# Antibody Fv against a Bacteroidota mobilization protein

Target, a mobilization protein from Bacteroidota (possibly a single domain): METTRKRLPDRRSGHGALIRKVEQDHRNLVGLHRLLRSYACEPRTPAMFERRETLSQELDGIKANNQTLLKNLSERTQGDLQPEEQFRIQHRMCQDLENKIIAYIGDAKRSS

Starting Fv, with heavy (H:) and light (L:) chains each numbered sequentially: VH: QVQLVQSGAEVKKPGSSVKVSCKASGGTFGINFVSWVRQAPGQGLEWMGGIFPDDGLTNYAQKFQGRVTITADESSAYMELSSLRSEDTAVYYCATIDPSLFYGTLAYWGQGTLVTVSS VL: DIQMTQSPSTLSASVGDRVTITCRASQNIPFFLAWYQQKPGKAPNLLIYKADSRYTGVPSRFSGSGSGTEFTLTISSLQPDDLATYYCQQGLVYYTFGQGTKVEVK

Modelled complex:
Amino acid sequence: METTRKRLPDRRSGHGALIRKVEQDHRNLVGLHRLLRSYACEPRTPAMFERRETLSQELDGIKANNQTLLKNLSERTQGDLQPEEQFRIQHRMCQDLENKIIAYIGDAKRSS
Amino acid sequence: QVQLVQSGAEVKKPGSSVKVSCKASGGTFGINFVSWVRQAPGQGLEWMGGIFPDDGLTNYAQKFQGRVTITADESSAYMELSSLRSEDTAVYYCATIDPSLFYGTLAYWGQGTLVTVSS
Amino acid sequence: DIQMTQSPSTLSASVGDRVTITCRASQNIPFFLAWYQQKPGKAPNLLIYKADSRYTGVPSRFSGSGSGTEFTLTISSLQPDDLATYYCQQGLVYYTFGQGTKVEVK
């Protein structure tokens, strides 16, 4: 099963709301990655190809970081982490990456 | 090309605070994360924390949590370090990303500010 | 925190030598790795970003490689201007620097 689905809140961890927020960001990034790979967004120049490849590499890293954050929240390792601060920074990175991908998609469609 | 210009060297007594400034000359930081990195004499680089200037979102290294405060406006960032000790003697750098290159890359650096803590 | 471990800490080499510096991350950081060069009394300068891409103006004798947890900076033929301290840095979760590698003339 490839889908990232909402987890039930774990009352013992105290992080149920954060888990839901991270899962939402992860699903959005998975969808953007699929769109980035679509034929509608195929790069027509070497520069556009490099942009798409760089965005794909950033997506891989941010998605992996989301999975690590979810693992840490689920295992209740609060003493080693600042989970709300980590989420805020991670969420901002997701938003900035989304904006870069939307800009690429717009440029790719305009050039086709 | 962003040029970062920092405030001048400081000499401080133990227990006091220091505030170092960093100005984006000829422009603004925009939405770009601004970091503070220090280097004690003969030592390596140590990331202290950073800020997204547009919304004020800060991220502090655990070692400095509680002693460092980072603030910013559109063209300037500030780092305040409190309860200074002799171990805080270092050159303090500001640095910012260039998101067009790759996330997490500190492309632009200020010239550094020497802070000396001595009794 | 992601720990970044460089090796060696100090390296003695002659002009013309091939120099290799390694950097290991304590967890997967895909391509979120940068290399910096720092000369005495100066701010660090970006050398390599995205693990393998040279920044503007960086000579072609510098190259980066690796992904995930193991990364390498190579100077194919050491020049006098390359005598400096080199740092790796991850930018995925907080920012963490390696401890540095000082390159000295033998």
């Amino acid at each position: 099963m490839e889908t990232t689905r909402k987890r039930l809140p774990d009352r013992r961890s105290g992080h149920g709301a954060l888990i839901r927020k991270v899962e939402q960001d992860h699903r959005n990034l998975v969808g953007l990655h699929r769109l980035l790979r679509s034929y509608a967004c195929e790069p027509r120049t070497p520069a556009m190809f490099e942009r798409r490849e760089t965005l794909s590499q950033e997506l891989d890293g941010i998605k992996a970081n989301n999975q690590t954050l979810l693992k840490n929240l689920s295992e209740r390792t609060q003493g080693d982490l600042q989970p709300e601060e980590q989420f805020r920074i991670q969420h901002r990175m997701c938003q900035d990456l989304e904006n870069k991908i939307i800009a690429y998609i717009g440029d790719a469609k305009r050039s086709s | 090309q962003v040029q970062l210009v920092q405030s001048g060297a400081e000499v401080k007594k133990p227990g006091s605070s220091v505030k170092v400034s960093c100005k984006a000359s000829g422009g603004t930081f925009g939405i770009n994360f601004v970091s503070w990195v220090r280097q004690a004499p003969g030592q390596g680089l140590e990331w202290m924390g950073g800020i997204f200037p547009d919304d004020g979102l800060t991220n502090y290294a655990q070692k400095f949590q509680g002693r460092v405060t980072i603030t910013a406006d559109e063209s300037s960032a500030y780092m305040e370090l409190s309860s200074l000790r002799s171990e805080d003697t270092a050159v303090y750098y500001c640095a910012t990303i260039d998101p067009s290159l790759f996330y997490g890359t500190l492309a632009y650096w200020g010239q550094g500010t020497l802070v000396t803590v001595s009794s | 925190d992601i720990q970044m471990t460089q090796s060696p800490s100090t390296l003695s080499a002659s002009v013309g030598d091939r120099v290799t510096i390694t950097c290991r991350a304590s967890q997967n950081i895909p391509f979120f790795l940068a290399w910096y060069q720092q000369k005495p009394g100066k701010a660090p300068n970006l050398l390599i970003y995205k693990a393998d891409s040279r920044y503007t103006g960086v000579p072609s004798r510098f190259s980066g490689s690796g992904s995930g947890t193991e990364f390498t900076l190579t100077i194919s033929s050491l020049q006098p201007d390359d005598l400096a301290t080199y740092y790796c840095q991850q930018g995925l979760v907080y920012y963490t620097f390696g401890q540095g590698t000082k390159v000295e003339v033998k």

All structures and binding outcomes here are computed predictions, not measurements.

## CDR-H3, CDR-H2 and CDR-L1

The H:I97T, H:F102P mutant is predicted to lose affinity relative to the template (the best design so far, here the starting Fv). In CDR-H3, H:Phe102 lies against target Thr54, Gln57 and Glu58, whereas proline only grazes Glu58. Position H:97 makes no lasting contact either way. Backbone hydrogen bonds to target Arg92 and Glu58 also disappear, and L:Lys50 moves from Thr54 to Gln57. Losing the broad aromatic ring is a plausible cause.

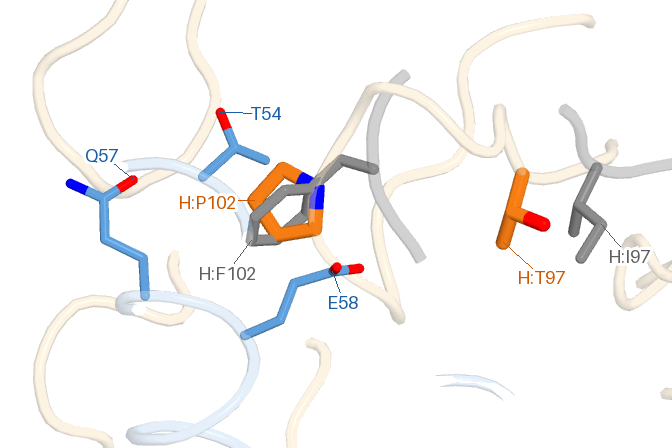
H:F102P and H:I97T by target Thr54, Gln57 and Glu58, with old side chains gray, new ones orange and target residues blue. Here and below, any dashes link polar atoms that lie close in one sampled model; only those that persist from model to model count as bonds in the text.

According to the model, H:F52W with H:N59Y likely diminishes binding greatly. In the template's CDR-H2, H:Phe52 rests on target Arg92 and H:Asn59 on Ile89. Both replacements are bulkier and may crowd this helix, but the mutant has no reliable placement in which to check.

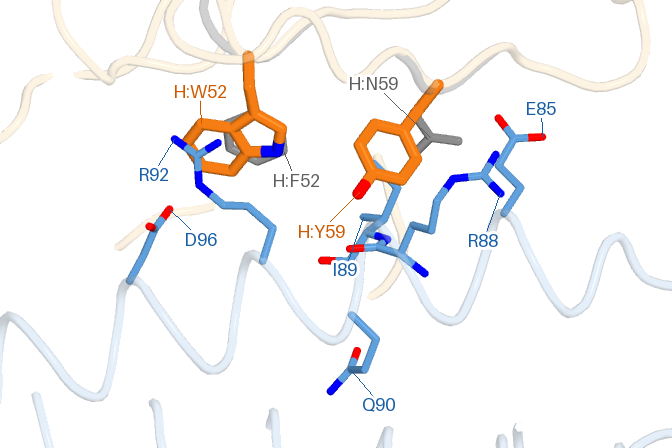
H:F52W and H:N59Y overlaid on the template's pose, with target Glu85, Arg88, Ile89, Gln90, Arg92 and Asp96.

The expected effect of H:D54E with L:P30T is to reduce binding sharply. Glutamate keeps the salt bridge that H:Asp54 makes with target Arg92, but H:Ile31 loses its backbone hydrogen bond to that arginine. In CDR-L1, threonine hardly reaches target Gly61, where L:Pro30 sits snugly. A longer acid may shift Arg92, and proline may help shape its loop; either could matter.

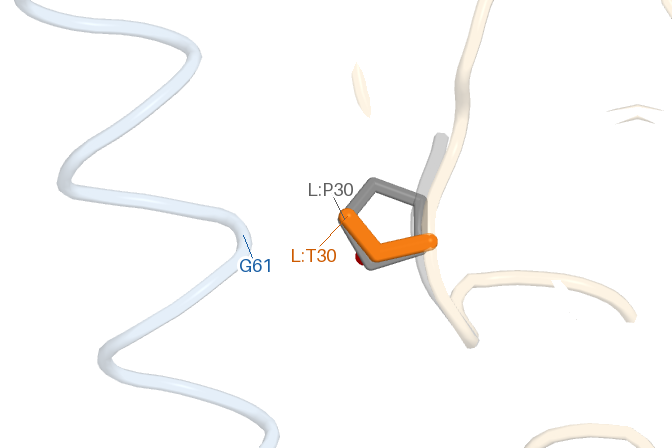
L:P30T beside target Gly61.

## The light-chain loops and their heavy-chain neighbors

With L:L92F and L:V93L in CDR-L3, the Fv is predicted to bind more loosely. L:Leu92 covers target Gly61 and Asn65; phenylalanine covers Ala64 and Asn65 and adds a backbone hydrogen bond to the latter. Position L:93 stays marginal. Meanwhile H:Phe102, L:Phe31 and L:Phe32 lose their packing on target Thr54, Gln57 and Glu58, respectively, suggesting that the added bulk unsettles the neighboring rings.

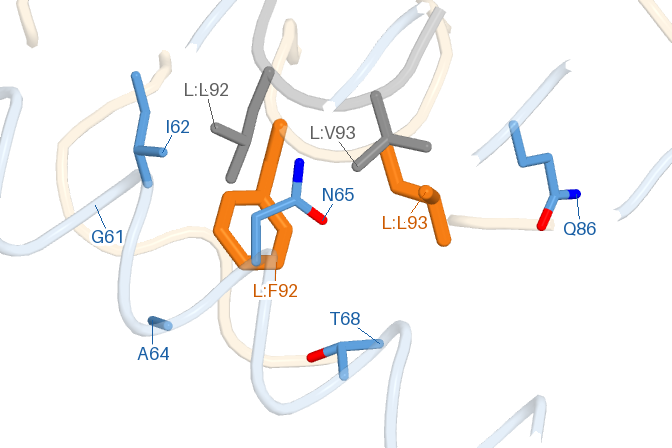
L:L92F and L:V93L with target Gly61, Ile62, Ala64, Asn65, Thr68 and Gln86.

Carrying H:L57I and L:K50S, the binder falls far short of the template in predicted binding. H:Leu57 normally lies across target Arg88 and Ile89, while L:Lys50 in CDR-L2 forms a salt bridge with Glu50 and a hydrogen bond with Thr54. Serine lacks lysine's charge and reach, and isoleucine branches closer to the backbone than leucine. The model cannot dock this mutant with confidence, so neither edit can be singled out.

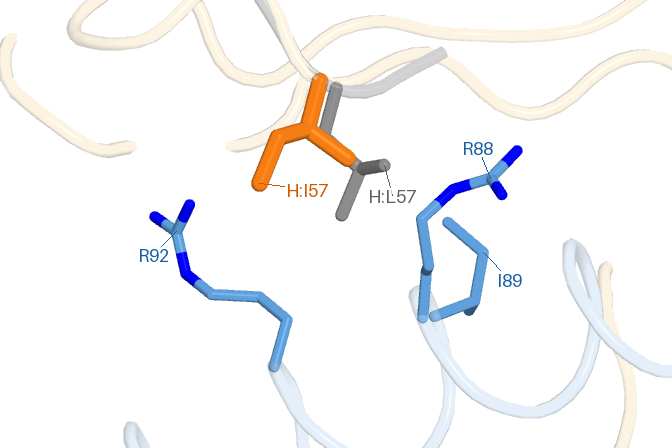
H:L57I overlaid on the template's pose, with target Arg88, Ile89 and Arg92.

The binder with H:F102P and L:F31I is a weaker predicted hit than the template. Proline again gives up target Thr54 and Gln57, though it does pack against Glu58. Isoleucine preserves the contact of L:Phe31 with Gln57, and L:Leu92 leaves Gly61. The recurring loss suggests that a small ring at H:102 covers too little of this helix.

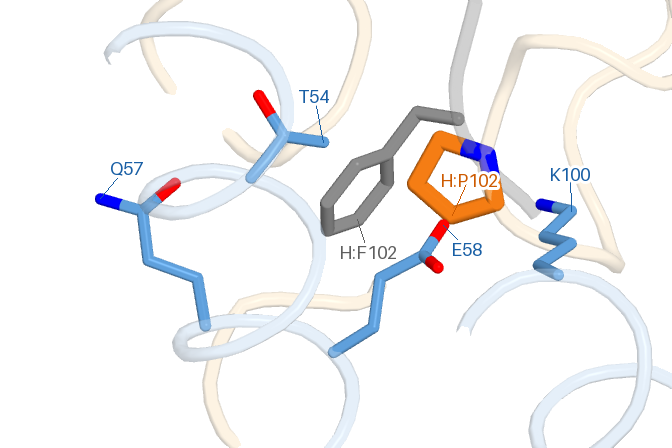
H:F102P with target Thr54, Gln57, Glu58 and Lys100.

## Heavy-chain loops around target Arg92 and Glu58

The H:I31Y, H:F52L mutant is expected to lose much of its affinity. H:Ile31 in CDR-H1 bonds to target Arg92 through its backbone, so tyrosine adds bulk where the contact needs none. Leucine removes the flat face of H:Phe52, a shape well suited to lying against arginine. No convincing complex emerges, leaving both explanations tentative.

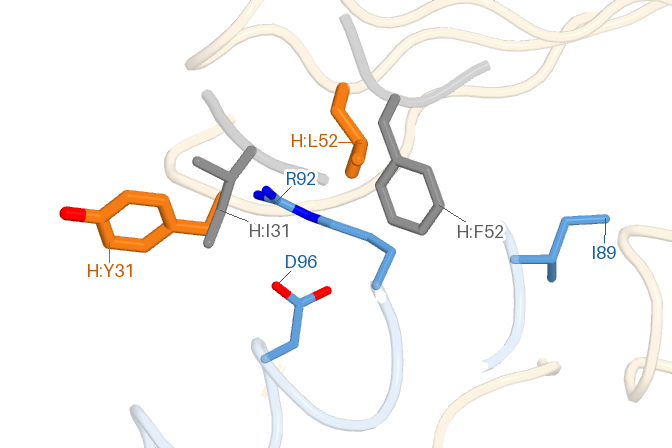
H:F52L and H:I31Y with target Ile89, Arg92 and Asp96.

The model indicates that H:T58N with H:F102N likely weakens binding severely. H:Thr58 only brushes target Glu85 and Ile89, while H:Phe102 spans Thr54, Gln57 and Glu58. A small polar amide seems a poor substitute for that ring, although the binding mode is too uncertain to apportion the loss.

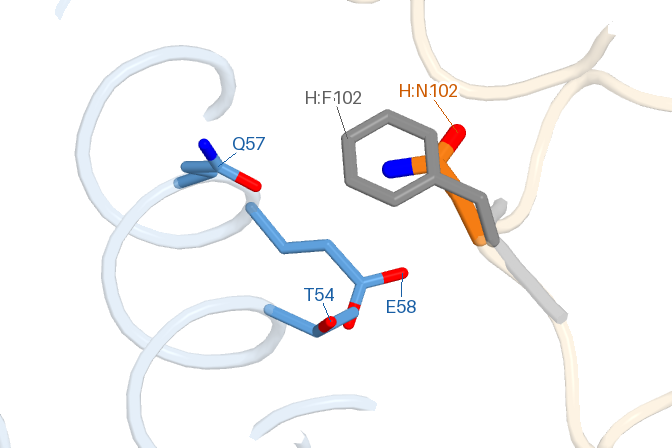
H:F102N overlaid on the template's pose, with target Thr54, Gln57 and Glu58.

What H:L57F and H:F102M do to predicted binding is cut it steeply. A rigid ring replaces the leucine on target Arg88 and Ile89, and a flexible chain replaces the ring on Thr54, Gln57 and Glu58. The model settles on no pose. Both sites stay hydrophobic, so shape probably matters for at least one.

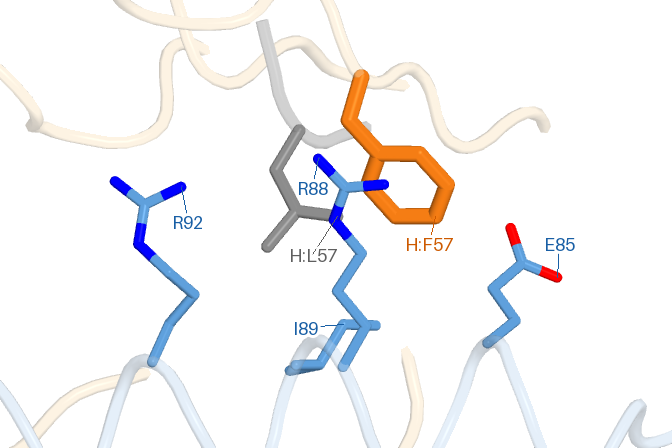
H:L57F with target Glu85, Arg88, Ile89 and Arg92.

Given H:F33K and H:F52Y, the Fv is modelled as binding more tightly. H:Phe33 in CDR-H1 has no stable contact, and lysine just reaches target Ile89. Tyrosine keeps an aromatic face on Arg92 while adding only a hydroxyl. H:Asn59 gains packing on Glu85 and L:Val93 on Gln86 and Ile89, while L:Leu92 loses Asn65. The pair may seat the Fv better on this helix, though their shares are unknown. Both edits enter the template.

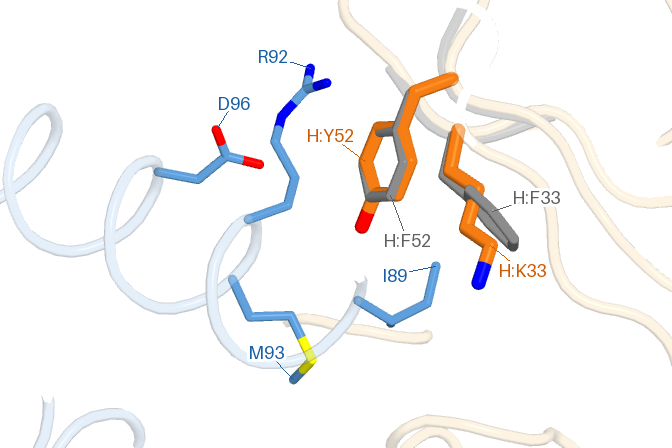
H:F52Y and H:F33K with target Ile89, Arg92, Met93 and Asp96.

## The loop prolines, CDR-H1 and CDR-L2

Bearing H:P99F and H:F102P, the binder underperforms the new template by a wide margin in the prediction. H:Pro99 makes a backbone hydrogen bond to target Lys100, and H:Phe102 supplies packing on Thr54, Gln57 and Glu58. Exchanging the two could reshape CDR-H3. Earlier H:F102P mutants keep a defined pose and this one does not, which casts suspicion on H:P99F, although the template also differs.

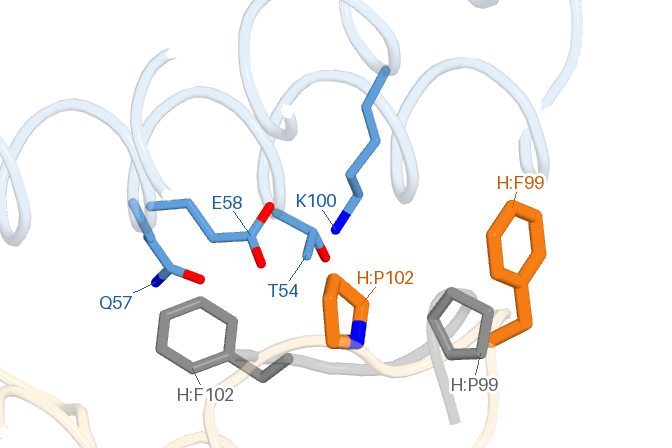
H:F102P and H:P99F overlaid on the template's pose, with target Thr54, Gln57, Glu58 and Lys100.

The binder with H:Y52V and L:P30L is a far weaker computed hit, with no dependable docking position. Valine takes away the ring on target Arg92. Leucine replaces the compact L:Pro30, which in this template lies on Gly61 and Ala64. Those small residues let a binder approach closely and may leave little room for a longer side chain.

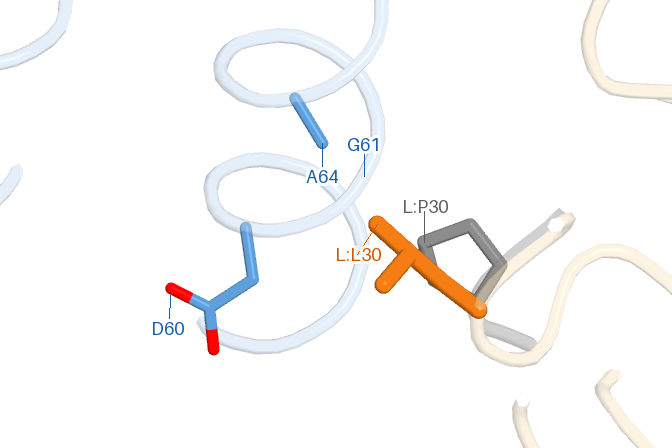
L:P30L overlaid on the template's pose, with target Asp60, Gly61 and Ala64.

The H:I31T, L:D52N mutant is predicted to gain affinity. Threonine, branched like isoleucine but smaller and polar, retains the backbone hydrogen bond to target Arg92. Position L:52 in CDR-L2 loses a negative charge but makes no persistent contact before or after. The contacts do not explain the gain. Both edits are carried into the template.

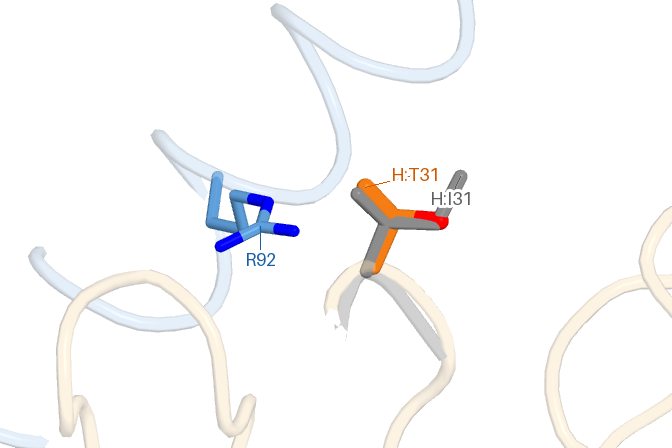
H:I31T beside target Arg92.

Going by the model, H:T58N with L:K50H likely diminishes binding substantially. Asparagine skims target Glu85 and Ile89 just as threonine does. L:Lys50 now hydrogen-bonds to Thr54 and lies along Gln57, whereas the shorter histidine scarcely meets Gln57. H:Tyr103 also loses target Asp96 and H:Gln65 loses Gln82, despite new packing on Ile62 and Asp60. As with serine, the lost reach at L:50 is a plausible contributor.

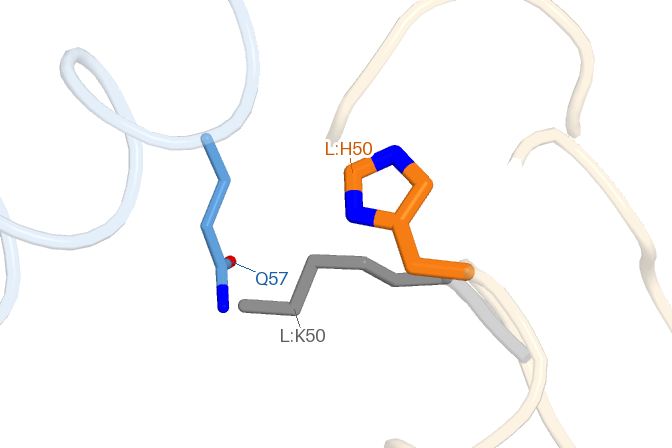
L:K50H beside target Gln57, with the template overlaid on the mutant's pose.

The computed effect of H:P99W with L:F31Q is a large drop in binding. Tryptophan replaces the proline whose backbone bonds to target Lys100, and glutamine replaces the ring on Gln57. The mutant cannot be placed with any certainty. As with H:P99F, a bulky aromatic may distort CDR-H3, though lost nonpolar packing at L:31 could also contribute.

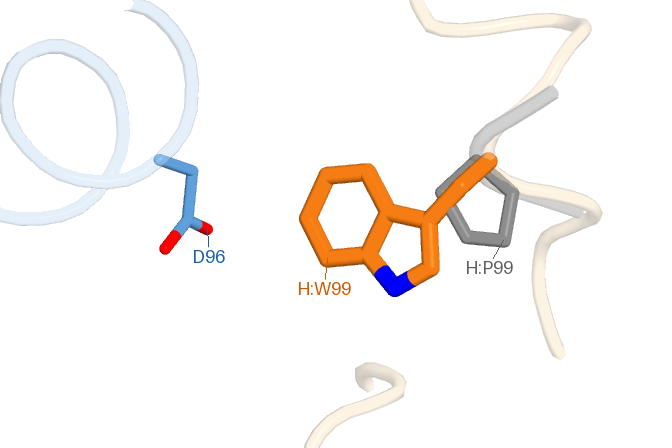
H:P99W overlaid on the template's pose, with target Asp96.

## The whole interface

The best design carries H:I31T, H:F33K, H:F52Y and L:D52N. It has a confidently modelled interface and is predicted to bind far better than the starting Fv.

Final sequence: VH: QVQLVQSGAEVKKPGSSVKVSCKASGGTFGTNKVSWVRQAPGQGLEWMGGIYPDDGLTNYAQKFQGRVTITADESSAYMELSSLRSEDTAVYYCATIDPSLFYGTLAYWGQGTLVTVSS VL: DIQMTQSPSTLSASVGDRVTITCRASQNIPFFLAWYQQKPGKAPNLLIYKANSRYTGVPSRFSGSGSGTEFTLTISSLQPDDLATYYCQQGLVYYTFGQGTKVEVK

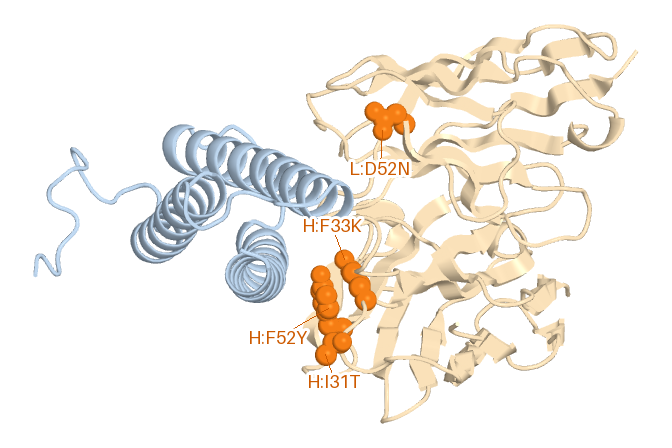
The final complex, with the target pale blue, the binder pale orange and side chains that differ from the start as orange spheres.

The predictions favor a binder that surrounds target Arg92, with aspartates at H:54 and H:55 for salt bridges, a backbone hydrogen bond from H:31 and a single aromatic ring at H:52. Tyrosine at H:52 is favored together with H:Lys33, as is threonine at H:31 together with L:Asn52. Nearby, H:Leu57, H:Asn59, L:Val93 and L:Tyr94 cover the surface from target Glu85 to Gln90, and framework H:Gln65 hydrogen-bonds to Gln82.

Along target Thr54 to Asn65, the model favors phenylalanines at H:102, L:31 and L:32, a compact proline at L:30, leucine at L:92 and a long lysine at L:50. H:Tyr103 links the two surfaces through target Glu58, Met93 and Asp96, while H:Pro99 presents its backbone to Lys100.

Because every mutant carries paired edits, the warnings for single positions are inferences. The predictions argue against removing the aromatic ring at H:52 or H:102, replacing either proline, shortening L:Lys50, lengthening H:Asp54, reshaping H:Leu57, putting asparagine at H:58, or adding bulky rings at H:31, H:52, H:59 or L:92.